# Side-chain substitutions in a minibinder against a Synechococcus UvrD-family helicase

A protein surface that mixes nonpolar and charged groups poses a chemical problem: a binder must cover the nonpolar parts while compensating the polar groups it strips of water. Here that surface belonged to a UvrD-family DNA helicase from an unclassified Synechococcus, possibly a single domain, and the binder was a helical protein of 76 residues. All structures and binding outcomes were computed, not measured.

Target sequence: MRTSTPLKGSSSNTTEETRAWATAVLHGLDFDDLDGGTDPASDYRSMLHGDKPLVRGFQDPADEQSFLVETLRQLRNEQQSLASTCVAARTNRAVEKLNTLLQGEGFDTRVINADESDDPSDPSLRLATMHRVKGLEFDQVFLPGLTADQLPLRSVLDGCPDELSRELFEQRERSLLHVSATRAKKRVVVCFSGKPSPFIDK

Starting binder: MSKKEERKEIIKEVEKLIQKLDESSAVIAIITMLQIKNGYSKKEVYKTVKDYDGEEEQNEILIEMLNKLFYIVDNS

In the starting model, the binder's first two helices lay against the target, while its third helix and the following loop reached a polar patch. Each mutant was compared with the parent sequence, the best design at that point. Substituted residues always belong to the binder, and their contact partners to the target.

## Tyr52→His and Asp53→Glu

Tyr52 rested against target His131 and made a backbone hydrogen bond to Arg90, while Asp53 touched Thr91 and hydrogen-bonded to Asn92. The predicted consequence for complex formation was a loss. Glu53 kept the aspartate's contacts, whereas His52 added a bond to Arg90 but left His131. That lost packing may have mattered, although neither substitution was isolated.

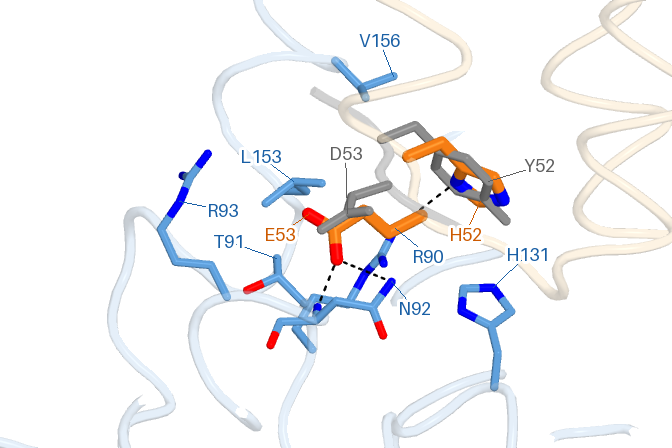
Tyr52→His and Asp53→Glu near target Arg90, Asn92 and His131, with old side chains gray, new ones orange and target residues blue. Throughout, dashed lines are the polar contacts of just the one model drawn; the text goes by what most predictions agree on, which may be fewer bonds.

## Arg7→Gln and Leu34→Lys

Arg7 had no steady partner, and binder Leu34 lay against target Val25. This mutant was predicted to outbind the parent sequence, and both substitutions were carried forward. Gln7 only grazed Phe31, while Lys34 kept the Val25 contact and formed a salt bridge with Asp162. Lysine's hydrocarbon stem and charged tip plausibly suited this mixed surface, but the gain belonged to the pair.

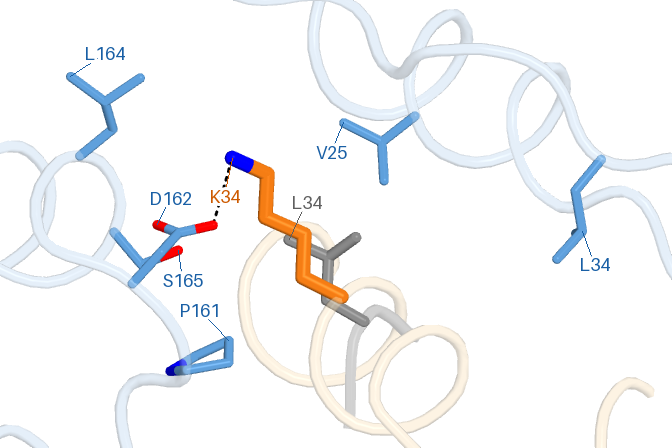
Binder Leu34→Lys beside target Val25 and Asp162.

## Ile31→Val and Asp53→Leu

Ile31 contacted target Cys160 and Phe169, while Asp53 hydrogen-bonded with Asn92 and the Arg93 backbone. Predicted affinity was greatly reduced. The shorter Val31 no longer reached Phe169, and Leu53, whose side chain cannot hydrogen-bond, made no lasting contact. Either loss could have contributed.

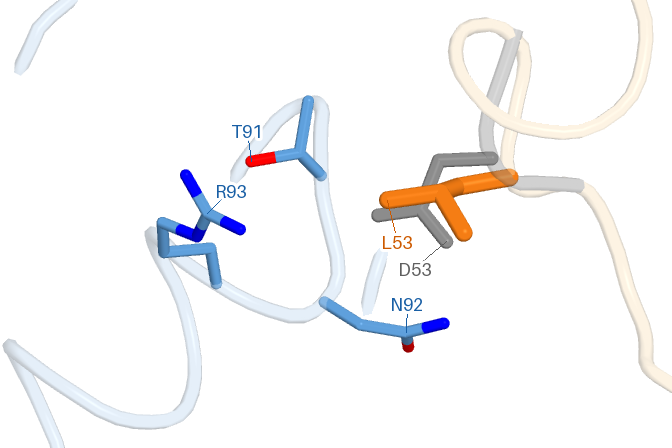
Asp53→Leu near target Thr91, Asn92 and Arg93.

## Gln19→Ala

Gln19, in the first helix, hydrogen-bonded through its backbone to target Arg19. Alanine made essentially no difference to predicted complex formation. The bond persisted, presumably because it did not require the side chain.

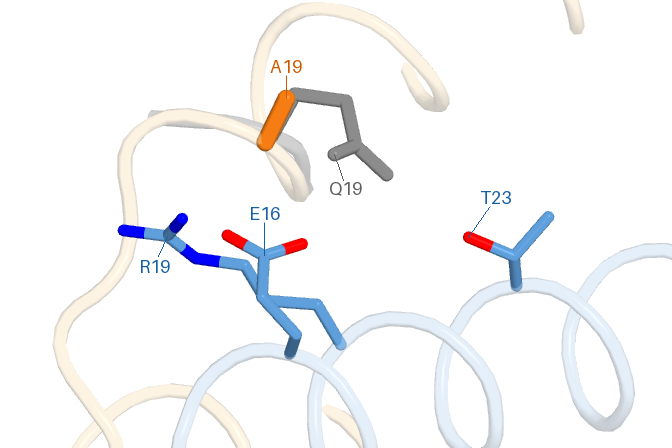
Gln19→Ala beside target Glu16, Arg19 and Thr23.

## Ile30→Ala and Gln35→Ala

In the second helix, Ile30 nestled against target Trp21, Ala22 and Val25, while Gln35 bonded to the Gly159 backbone and touched Pro161. The mutant underperformed the parent sequence in the prediction. Ala30 reached only Ala22, and Ala35 merely brushed Pro161. Methyl groups were probably too small to replace the lost packing, and offered no hydrogen bond.

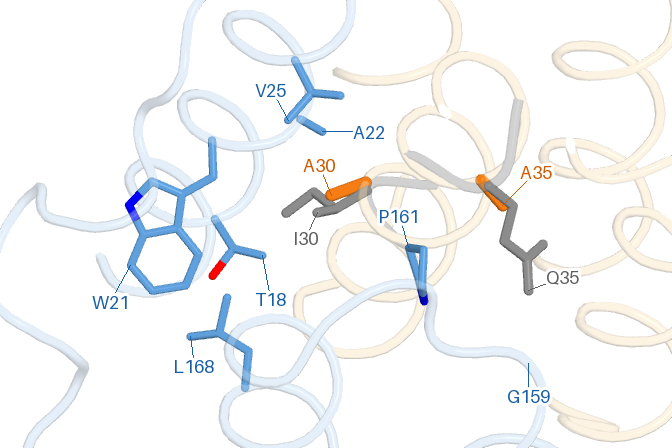
Ile30→Ala and Gln35→Ala with target Trp21, Ala22, Gly159 and Pro161.

## Gln35→Thr and Glu55→Arg

Gln35 bonded to the backbone of target Gly159, and loop residue Glu55 lightly touched Ala114, His131 and Arg132. Computed affinity fell sharply. No reliable bound arrangement emerged, so the new contacts were unknown. Threonine's short reach and repulsion between arginines were both possible causes.

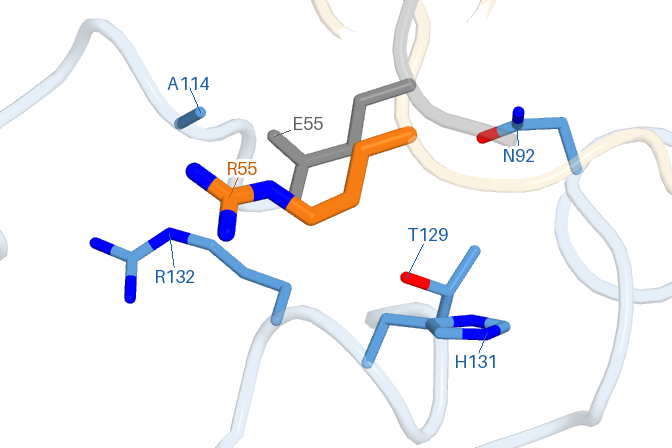
Glu55→Arg near target Ala114, His131 and Arg132.

## Ser24→Arg and Val73→Ile

Ser24, early in the second helix, grazed target His131 and Leu176, while Val73 in the fourth touched Phe31. The modelled result was a loss of binding. Arg24 bonded to His131 and paired with Glu173, but approached the positively charged Arg90, and Ile73 lost Phe31. Repulsion or lost packing may have outweighed the new bonds.

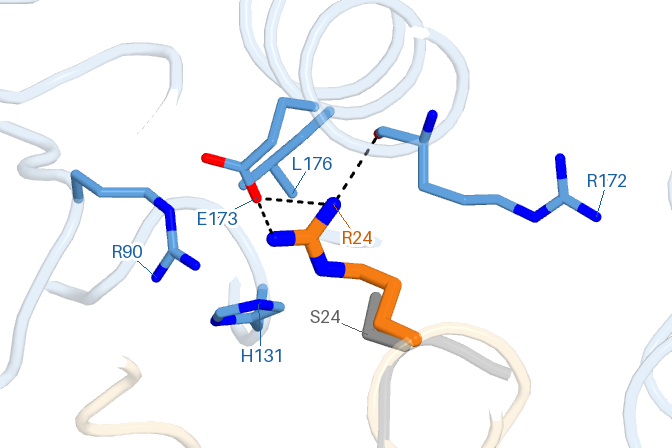
Ser24→Arg among target Arg90, His131, Arg172 and Glu173.

## Ser24→Asp

Ser24 offered only glancing contact with target His131 and Leu176. The aspartate mutant was predicted to outbind the parent sequence by a wide margin, and replaced it. Asp24 sat against His131 and formed salt bridges with Lys134 and Arg172. A short acidic side chain apparently complemented this basic patch, consistent with the poorer showing of the arginine mutant.

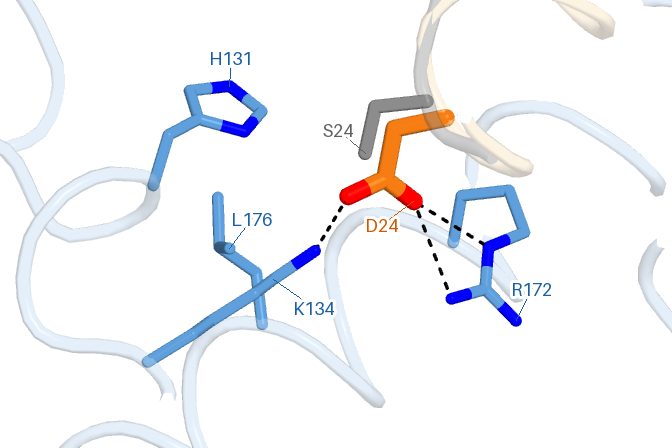
Ser24→Asp among target His131, Lys134 and Arg172.

## Lys20→Met and Asp53→Val

Lys20 skimmed target Arg19, while Asp53 touched Thr91 and hydrogen-bonded to Asn92. Expected affinity was reduced. Met20 still skimmed Arg19, but Val53 touched only Thr129, making the lost hydrogen bonds the likelier cause.

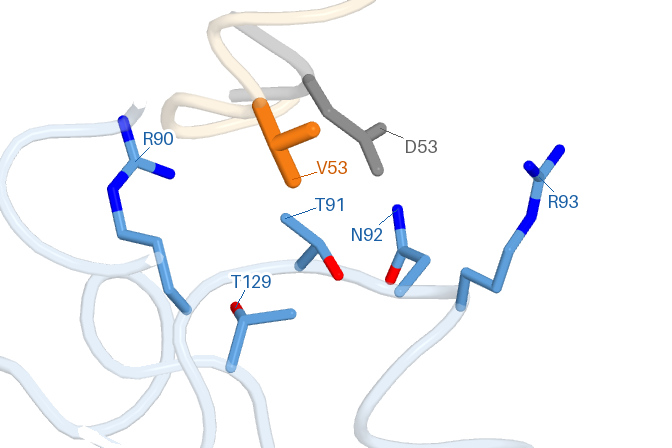
Asp53→Val near target Thr91, Asn92 and Thr129.

## Lys50→Asp

Lys50, in the third helix, had no stable target contact. Reversing its charge made no appreciable difference to predicted binding. Asp50 just reached Arg93, probably too marginally to matter.

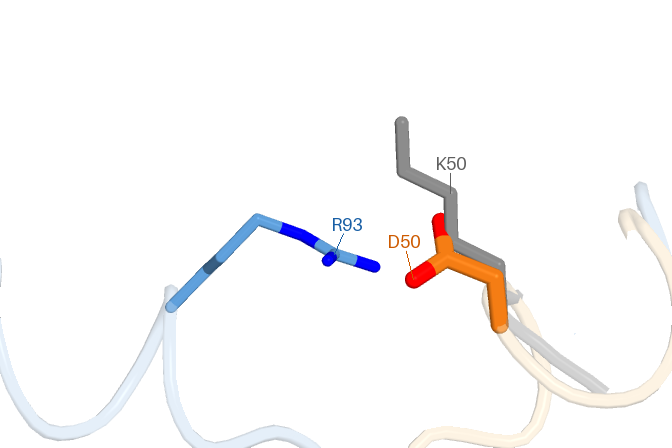
Lys50→Asp beside target Arg93.

## Glu9→Ile and Lys50→Asp

Neither Glu9, in the first helix, nor Lys50 steadily engaged the target. The mutant roughly matched the parent sequence in computed binding. Ile9 found no partner, and a backbone hydrogen bond from Asp50 to Arg93 brought no evident benefit.

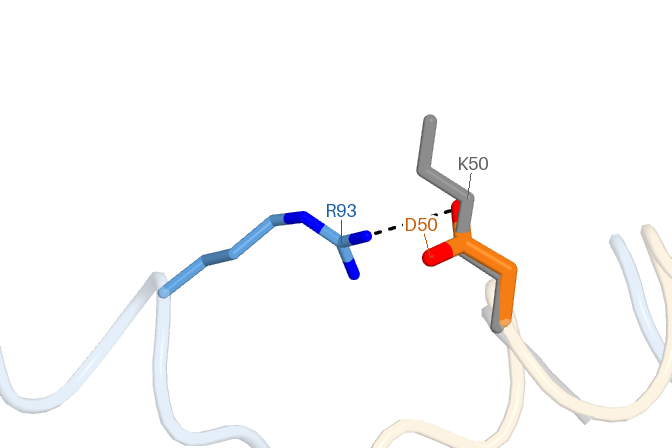
Lys50→Asp in the double mutant, with target Arg93.

## Glu15→Ile and Ile28→Trp

Glu15 hydrogen-bonded to target His27, and Ile28 leaned on Phe169. Predicted affinity dropped steeply, and the complex could not be modelled with confidence. Isoleucine could not supply the glutamate's bond, and tryptophan may have been too bulky, but their effects were not separated.

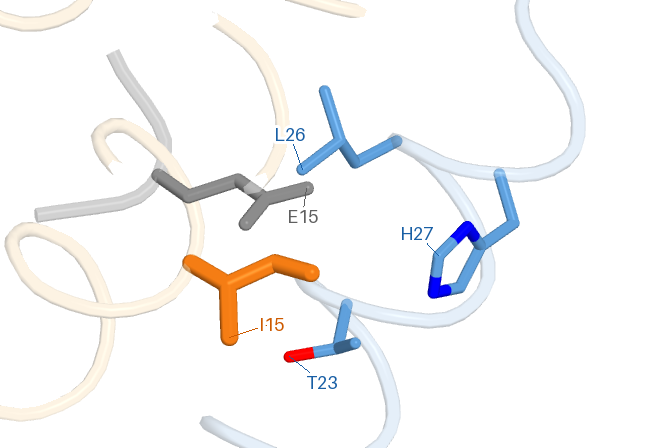
Glu15→Ile near target Thr23, Leu26 and His27.

## Glu56→Pro and Val73→Ile

Both residues lay in the fourth helix, without steady target contacts in this parent sequence. Modelled complex formation showed little difference. Neither replacement engaged the target, which probably explained the tolerance.

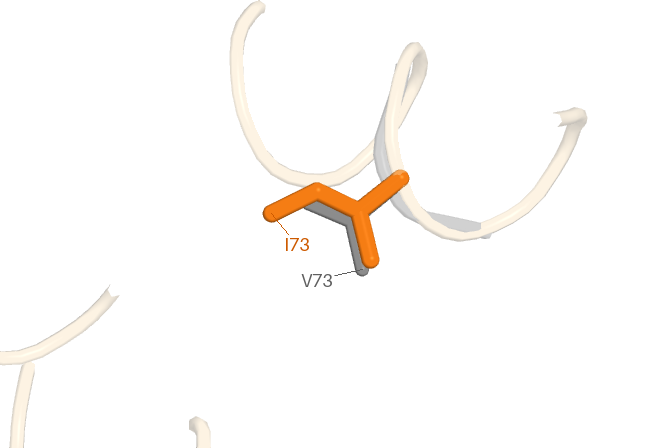
Val73→Ile, with no target residue close enough to draw.

## Ile31→Gln

Ile31, midway along the second helix, fitted against target Cys160 and Phe169. The mutant was predicted to fall far short of the parent sequence. Gln31 kept Cys160 and bonded to the Val156 backbone but, like valine earlier, lost Phe169. A polar bond apparently could not replace nonpolar contact with that ring.

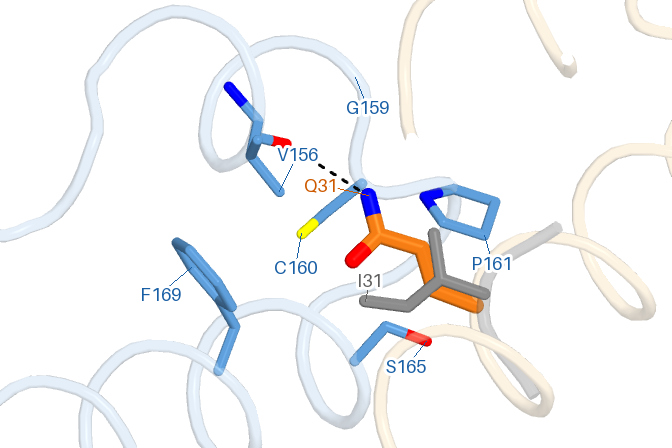
Ile31→Gln among target Val156, Cys160 and Phe169.

## Lys34→Val and Tyr40→Asn

Lys34 touched target Val25 and paired with Asp162, while loop residue Tyr40 bonded to the Gly159 backbone and rested on Pro161. Computed affinity was much reduced. Val34 touched only Pro161, and Asn40 had no steady partner. Losing the salt bridge, the tyrosine's contacts or both was the likely cause.

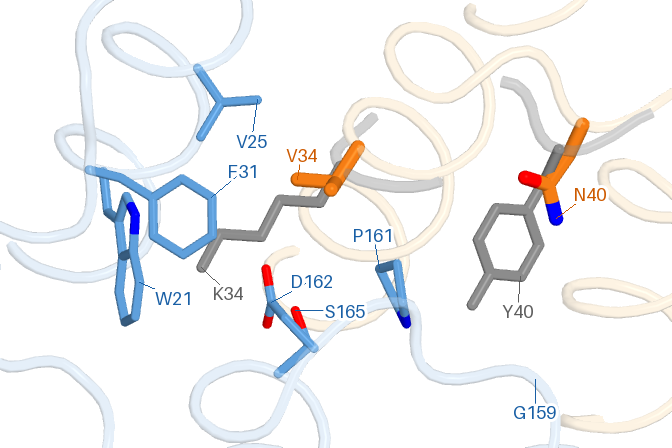
Lys34→Val and Tyr40→Asn with target Val25, Gly159, Pro161 and Asp162.

## Asn38→Lys

Asn38, late in the second helix, brushed target Pro161. The substitution brought no clear predicted gain or loss. Lys38 settled against Pro161 and hydrogen-bonded to its backbone, so the contacts alone did not explain the neutral result.

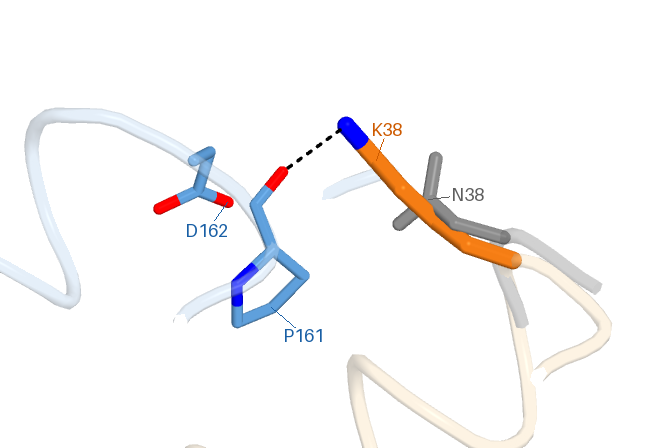
Asn38→Lys beside target Pro161 and Asp162.

## Ile11→Val and Lys50→Phe

Ile11, in the first helix, touched target Leu26, while Lys50 lacked a steady partner. This mutant was predicted to bind about as well as the parent sequence. Val11 retained Leu26 and Phe50 only grazed Arg93, suggesting that little of importance had changed.

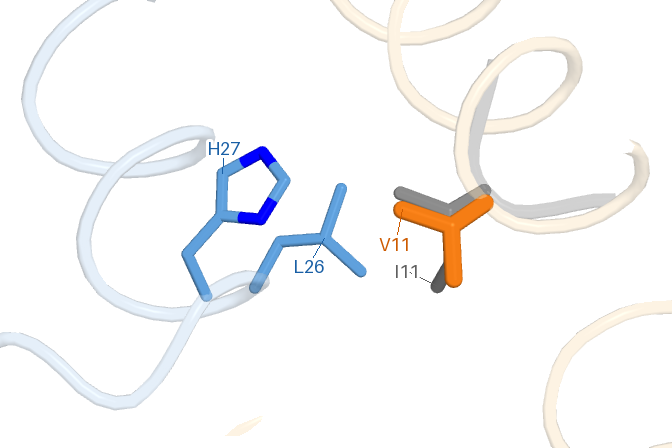
Ile11→Val near target Leu26 and His27.

## The final design and the target's preferences

The best design carried Arg7→Gln, Ser24→Asp and Leu34→Lys. Its interface was confidently modelled, and its predicted binding was far better than that of the starting binder.

Final sequence: MSKKEEQKEIIKEVEKLIQKLDEDSAVIAIITMKQIKNGYSKKEVYKTVKDYDGEEEQNEILIEMLNKLFYIVDNS

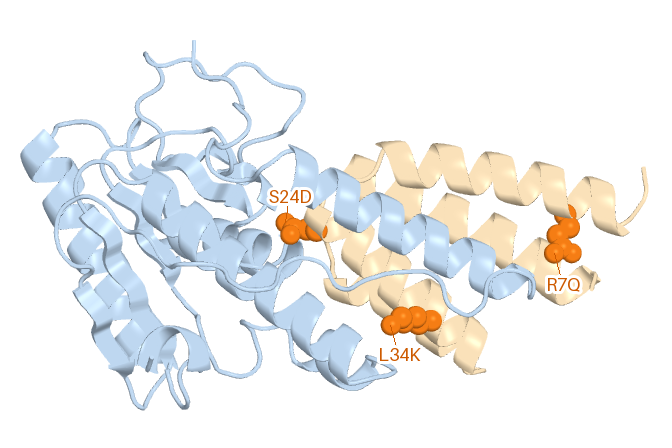
The final complex, with the target pale blue, the binder pale orange and the substituted side chains as orange spheres.

The predictions favored a second helix with a nonpolar center and complementary charges on either side. The clearest evidence supported a short acid at binder position 24, facing target Lys134 and Arg172, and isoleucine at 31, reaching target Phe169. Paired substitutions suggested keeping isoleucines at 28 and 30, and lysine at 34 opposite target Asp162.

Around that core, the favored designs retained hydrogen bonds from binder Glu15 to target His27, from Gln35 and Tyr40 to the target's Gly159 backbone, and from Asp53 to target Asn92, although none of these positions was tested alone. Binder positions 9, 11, 19, 38, 50 and 56 tolerated the replacements tried without benefit. The predictions argued against a polar residue at 31 and, less directly, against positive charge at 24, extra bulk at 28, nonpolar residues at 53 and shorter side chains at 30, 31, 35 or 40.